Point mutations in a nanobody against the acid stress chaperone HdeB

Target, HdeB from Nitrobacteraceae (possibly a single domain of the protein): MTLVTAALALPPTASANAVVLDLYTMTCKEFVQSDEQTVSLMLTWLDGWYKGDSDEAKIDTDVFLENAKKIGAYCGSNPTVSIVNAADKVLSEK

Starting binder, a 120-residue nanobody (VHH): EVQLVESGGGLVQAGGSLRLSCAASGFTGSILGTTWYRQAPGKEREWVAAISNSGNINYADSVKGRFTISRDNSKNTVYLQMNSLKPEDTAVYYCNVLIRYSRGDKKFYWGQGTQVTVSS

Structure prediction before any mutation:
Amino acid sequence: MTLVTAALALPPTASANAVVLDLYTMTCKEFVQSDEQTVSLMLTWLDGWYKGDSDEAKIDTDVFLENAKKIGAYCGSNPTVSIVNAADKVLSEK
Amino acid sequence: EVQLVESGGGLVQAGGSLRLSCAASGFTGSILGTTWYRQAPGKEREWVAAISNSGNINYADSVKGRFTISRDNSKNTVYLQMNSLKPEDTAVYYCNVLIRYSRGDKKFYWGQGTQVTVSS
Repeated sequence: MTLVTAALALPPTASANAVVLDLYTMTCKEFVQSDEQTVSLMLTWLDGWYKGDSDEAKIDTDVFLENAKKIGAYCGSNPTVSIVNAADKVLSEK
Repeated sequence: EVQLVESGGGLVQAGGSLRLSCAASGFTGSILGTTWYRQAPGKEREWVAAISNSGNINYADSVKGRFTISRDNSKNTVYLQMNSLKPEDTAVYYCNVLIRYSRGDKKFYWGQGTQVTVSS
């Protein structure tokens, strides 16, 4: 059973039910306007989501932080691009 | 070979309506979501609307209340119903689709675009 728990930081909406973040429909503008904890959560999830099913269960924290900076910078310059497109663009660059 | 075909563009007077289609074919994976972008001459490409495989939907502020995105899974087709069109909506509209083939194997695809022209 997979439980998505709304801890504390999820924003309410006029029609909100269970609080679920759907990153596919999120723009870069909305992403950068999120608080730091939520941004960090989303960046960590995007890293894993983009990499998929890796043979290694590890995170290189220097690479992660570099990529996080690149995604943030890209989104600052491209507020009308989706966050998943931005992550794909940044994470496909080596 | 994956093919994305946008259709439904054309010339329409201000206040009119058009319905765009993005039909996806030629793949064995599953569609995770579809996004409509548009690009007017001399401007940067602009996100318009998106629908995810969970059915979540979001719109750019400039089109909320006038545009409606919907999906027909039986045809692998996403529609953009555009009502109350304005000259500012004039652009080439592109669909951008994320297809998943296996765990860790996902790819974005772009359509060729369809021209929408709104005359005053």

The site on the target combines loop residues (D22, Y24, T25, T27, D53, N78, T80, V81 and S82) with helical ones (K29, E30, W49, Y50, V84, N85 and D88). At the start, the binder's CDR1 backbone meets target Y24, and CDR2 lies against target D22, Y24, T25 and E30. Binder framework residues Y37 and W47 between them reach target T27, T80, S82 and N85, while CDR3 spans target Y24, W49, D53, V84, N85 and D88. Residues are numbered sequentially along each chain, without an antibody numbering scheme.

All structures and effects on binding here are a prediction model's presumably reasonable guesses, and none has been measured. Each trial makes one mutation in the parent, meaning the best design up to that point.

Trial 1. Next to the parent, here the starting design, the I57T variant is predicted to bind the target better. In CDR2, I57 only grazes target T25, and the smaller, more polar threonine has no lasting contact with the target. The interface shifts in CDR1, where binder L32 comes to rest on target Y24 and the backbones of binder G33 and T34 lose their hydrogen bonds to it. The benefit may be indirect, since the contacts at position 57 do not explain it. I57T is carried forward.

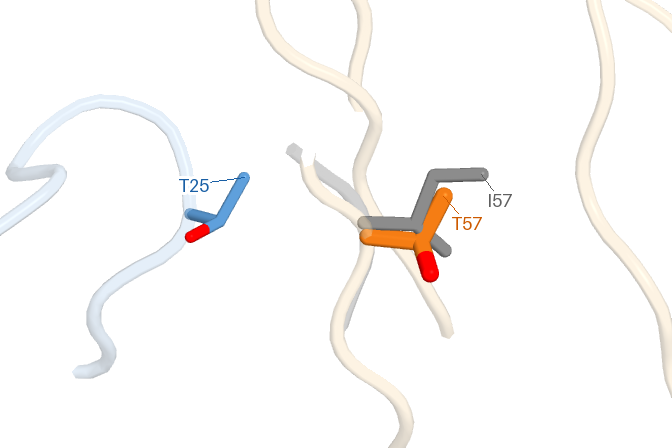
I57T beside target T25, with the old side chain in gray, the new one in orange and the target in blue. These views use one predicted model apiece and draw its polar contacts as dashes; some don't hold up in repeat predictions, and the text doesn't count them.

Trial 2. When A50R is introduced into the parent, predicted binding is greatly weakened. The methyl group of binder A50, in CDR2, sits against target T25. With arginine there, the model cannot place the binder with confidence. A likely reason is that a long, charged side chain does not fit where the two proteins approach so closely. The parent keeps A50.

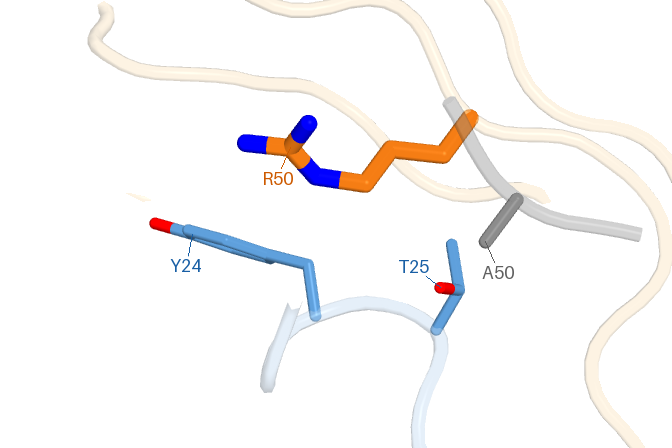
A50R, shown with target Y24 and T25.

Trial 3. G104N leaves the binder's predicted potency about where it was. Binder G104, in CDR3, brushes target G52 and D53. Asparagine lies against both and adds a hydrogen bond to the backbone of target D53. The added contact may only repay the cost of taking a polar group out of water, or of giving up glycine's backbone freedom. The mutation is not kept.

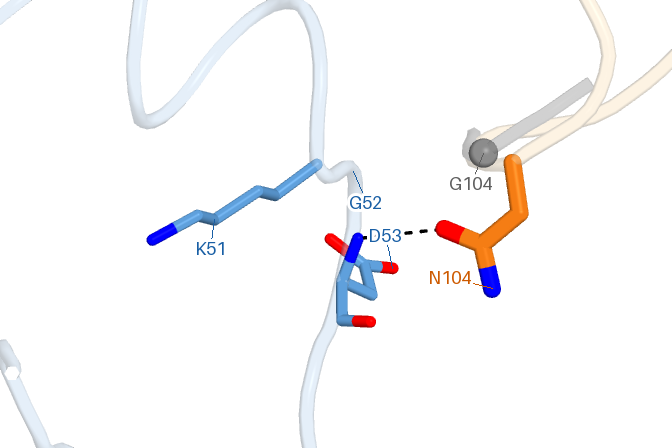
G104N, shown with target K51, G52 and D53.

Trial 4. Compared with the parent, the N58S variant is expected to bind far worse. Binder N58, in CDR2, rests on target T25 and hydrogen-bonds both to that residue's backbone and to target E30. The serine variant yields no reliable model of the complex. Serine is also polar, but its short hydroxyl side chain probably cannot bridge these partners as the amide does. N58 stays.

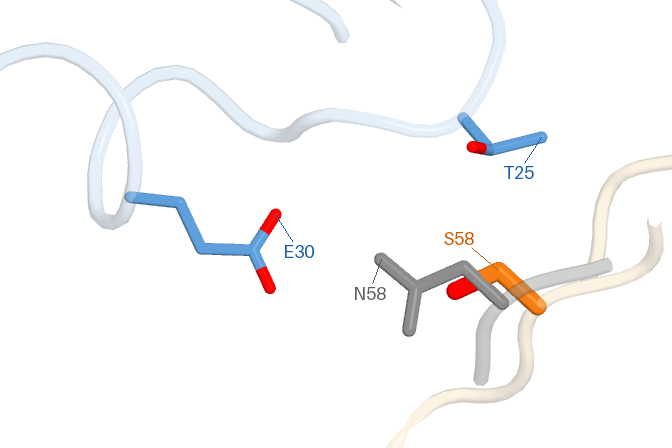
N58S, shown with target T25 and E30.

Trial 5. With N96Y in the parent, computed binding is essentially unchanged. Binder N96, at the base of CDR3, hydrogen-bonds to target N85, whereas the longer tyrosine lies against target D88 and hydrogen-bonds to it. Elsewhere, binder T35 gains packing and a hydrogen bond with target N85, and the backbone of binder G33 regains its bond to target Y24. In exchange, binder L32 leaves target Y24, and binder Y37 loses its bonds to target N85 and the backbone of target S82. The gains and losses appear to cancel, and N96 is retained.

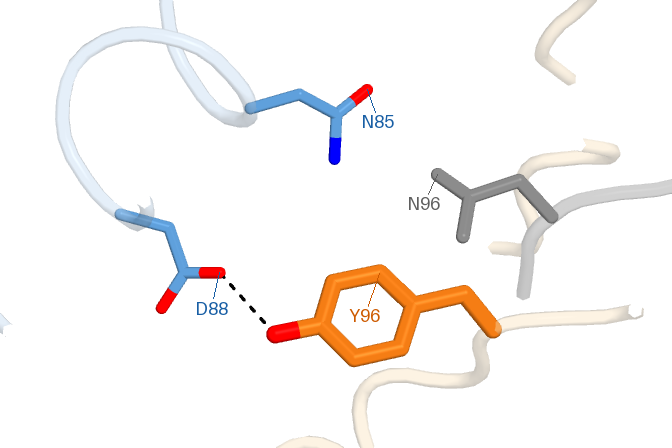
N96Y, shown with target N85 and D88.

Trial 6. K106W is predicted to render the binder far less potent at binding the target. In CDR3, K106 lies along target W49 and hydrogen-bonds to its backbone. With tryptophan in its place, the binder's position becomes uncertain. Lysine offers a flexible hydrocarbon stem tipped with a hydrogen-bond donor, and a bulky, rigid indole probably cannot reproduce that geometry. The mutation is dropped.

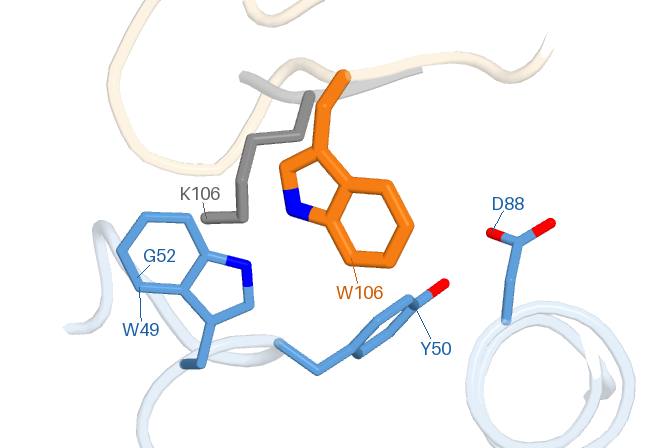
K106W, shown with target W49, Y50, G52 and D88.

Trial 7. Next to the parent, the G104Y variant is modelled as binding worse. Tyrosine presses against target G52 and D53, which glycine only skims, but it lacks the backbone hydrogen bond that asparagine makes in trial 3. A large ring may burden this loop without a polar interaction to compensate, although the contacts alone do not settle the cause. G104 stays.

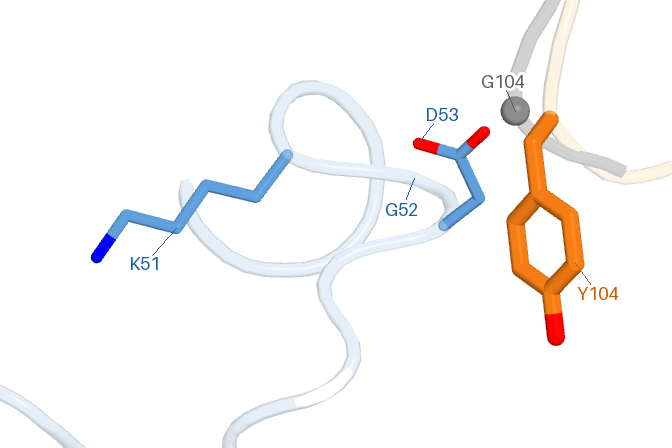
G104Y, shown with target K51, G52 and D53.

Trial 8. When K106L is introduced, predicted binding falls sharply. The parent's lysine both touches target W49 and bonds to its backbone, while the leucine variant has no dependable docked arrangement. Leucine is much smaller than tryptophan, so excess bulk is unlikely to explain both results. Loss of the long reach and the terminal amine fits them better. The parent keeps K106.

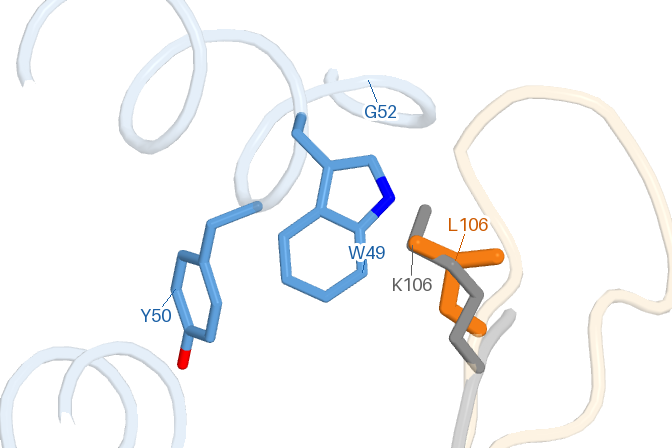
K106L, shown with target W49, Y50 and G52.

Trial 9. A50E makes the binder much less potent in the prediction. Where alanine fits against target T25, glutamate leaves the model without a trustworthy complex. A positive and a negative side chain have now fared alike at binder position 50. This suggests a shortage of room, or a penalty for burying charge of either sign. A50 is retained.

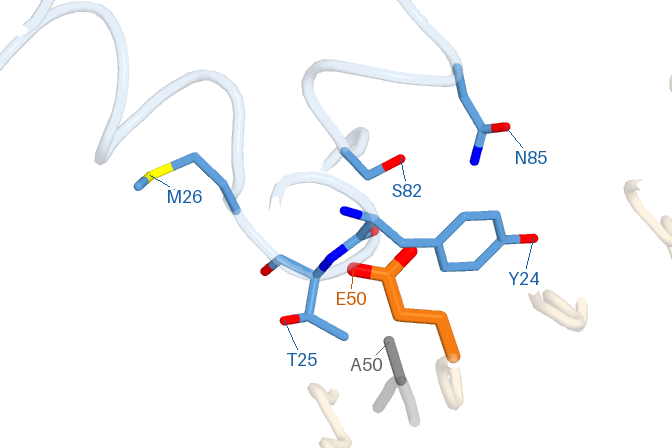
A50E, shown with target Y24, T25, M26, S82 and N85.

Trial 10. Relative to the parent, the F108Q variant is predicted to bind worse. The ring of binder F108, in CDR3, covers V84, N85 and D88 on a target helix. The variant is placed too uncertainly for its contacts to be read. Flexible, polar glutamine presumably makes a poor substitute for a broad nonpolar face against this helix. F108 stays.

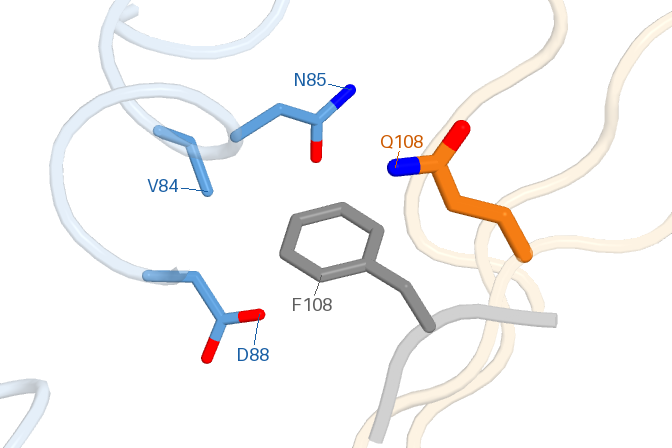
F108Q, shown with target V84, N85 and D88.

Trial 11. Introducing N56Y into the parent leaves modelled binding essentially unchanged. Binder N56, in CDR2, touches target D22 and hydrogen-bonds to it. Tyrosine gives up the bond, stays against target D22 and extends to target V20, while binder W47 picks up contact with target V81. Wider packing seems to offset the lost polar interaction. The mutation is not carried forward.

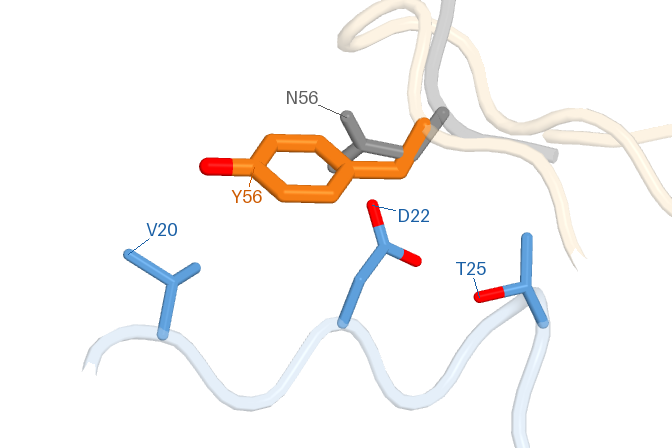
N56Y, shown with target V20, D22 and T25.

Trial 12. S52N is expected to render the binder far less potent. Binder S52, in CDR2, hydrogen-bonds to target D22 while tucked against target Y24. No convincing binding mode emerges with asparagine. An amide can form hydrogen bonds too, so the likely problem is its greater size and different geometry in a space suited to a hydroxyl. The parent keeps S52.

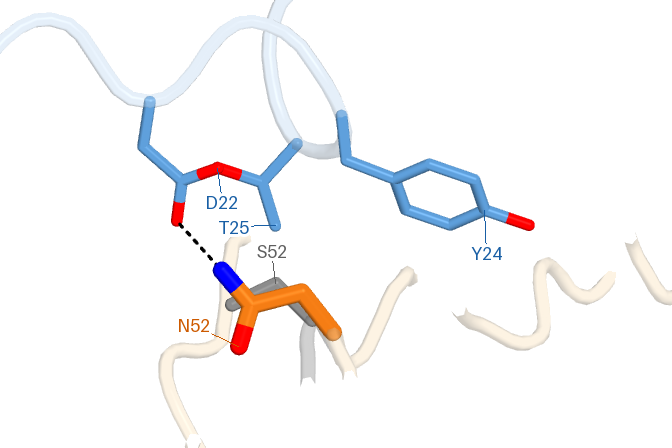
S52N, shown with target D22, Y24 and T25.

Trial 13. Next to the parent, the G33V variant is predicted to bind the target better. Binder G33, in CDR1, has no persistent target contact in the parent, whereas valine settles against target Y24. In the binder's framework, the backbone of R45 also gains a hydrogen bond to target T80. The branched side chain plausibly fills space beside the tyrosine ring that glycine leaves empty. G33V joins I57T in the parent.

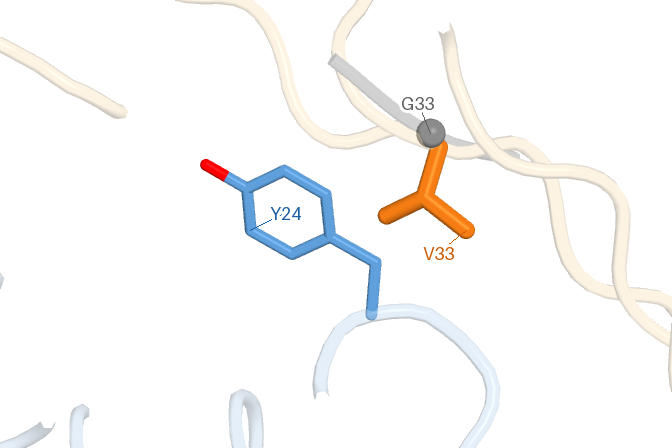
G33V, shown with target Y24.

Trial 14. When L32H is introduced into the parent, predicted binding improves. Binder L32, in CDR1, already leans on target Y24, and histidine keeps that contact while adding a hydrogen bond to it. CDR3 adjusts as well: binder K106 gains a bond to the backbone of target Y50, binder F108 reaches target W49, and binder R103 loses its packing and salt bridge with target D53. A polar ring probably suits tyrosine, which is itself both aromatic and polar, though the CDR3 changes may contribute. L32H is carried forward.

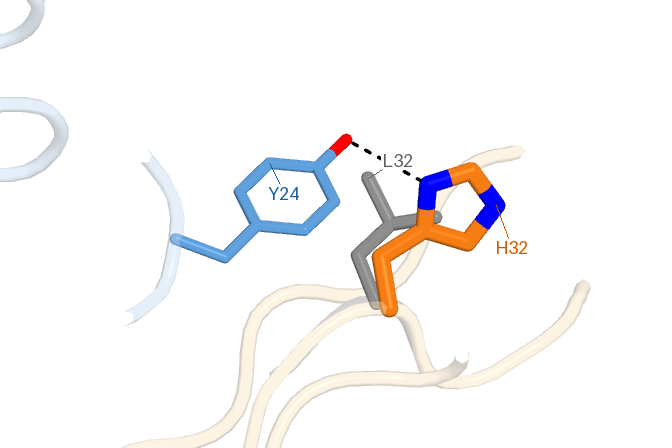
L32H, shown with target Y24.

Trial 15. K106I renders the binder far less potent, as computed. In the current parent, K106 lies against target W49 and Y50 and hydrogen-bonds to the backbone of each. The isoleucine variant cannot be positioned with any assurance. As with tryptophan and leucine, hydrophobic surface apparently cannot replace an amine that reaches the target backbone. K106 stays.

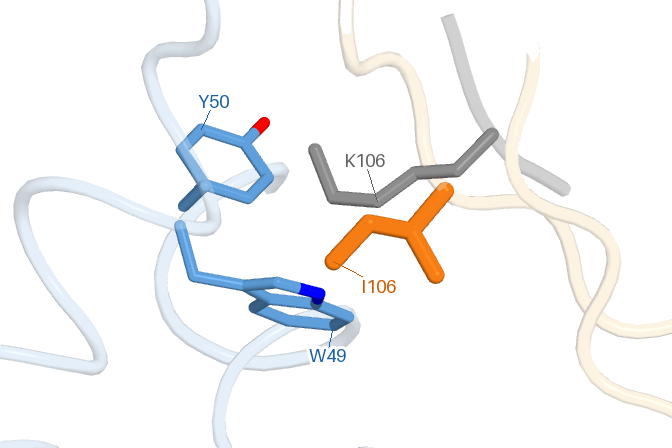
K106I laid onto the parent's pose, shown with target W49 and Y50.

Trial 16. Compared with the parent, the V33T variant is predicted to bind about equally well. Threonine preserves valine's contact with target Y24 and adds a hydrogen bond to that residue's backbone. The two side chains have nearly the same branched shape, which suggests that filling this space matters more than the extra bond. V33 is retained.

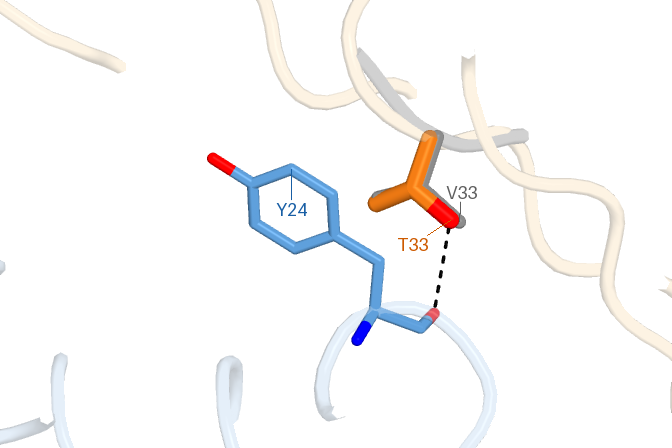
V33T, shown with target Y24.

The best design overall carries L32H, G33V and I57T. It is predicted to bind far better than the starting nanobody, and its modelled interface is moderately confident.

Final sequence: EVQLVESGGGLVQAGGSLRLSCAASGFTGSIHVTTWYRQAPGKEREWVAAISNSGNTNYADSVKGRFTISRDNSKNTVYLQMNSLKPEDTAVYYCNVLIRYSRGDKKFYWGQGTQVTVSS

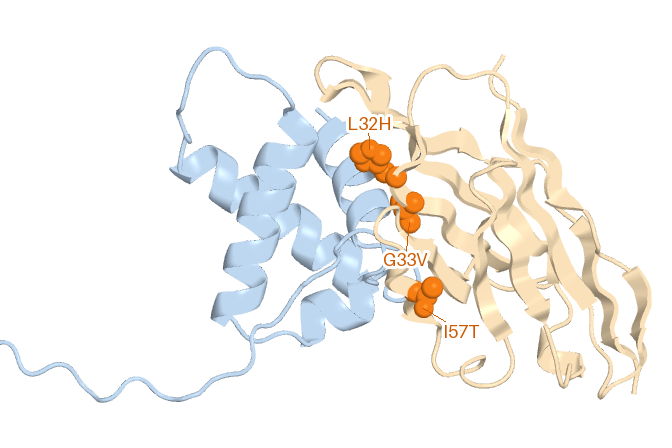
The whole final complex, with the target in pale blue, the binder in pale orange and the side chains changed by L32H, G33V and I57T as orange spheres.

The predictions favor a binder that fits closely around target Y24 and T25. In CDR1, that means a side chain at position 32 that can both pack and hydrogen-bond, as histidine does, and a small branched one, valine or threonine, at 33. In CDR2, they favor a small alanine at 50 against target T25, a compact serine at 52 for target D22, and an asparagine at 58 to link the target's T25 backbone and E30. Threonine is preferred to isoleucine at binder position 57, for reasons the contacts leave open.

In CDR3, the predictions favor lysine at 106 to reach the backbone of target W49 and Y50, and an aromatic ring at 108 over target W49, V84, N85 and D88. Binder framework residues Y37 and W47 cover target T80, V81, S82 and N85 in the model, but no trial tests them. Binder positions 56 and 96 accept tyrosine, and 104 accepts asparagine, all without predicted gain. The changes to avoid in the binder are long charged residues at 50, enlarging 52, shortening 58, hydrophobic replacements at 106 and, less severely, tyrosine at 104 or glutamine at 108.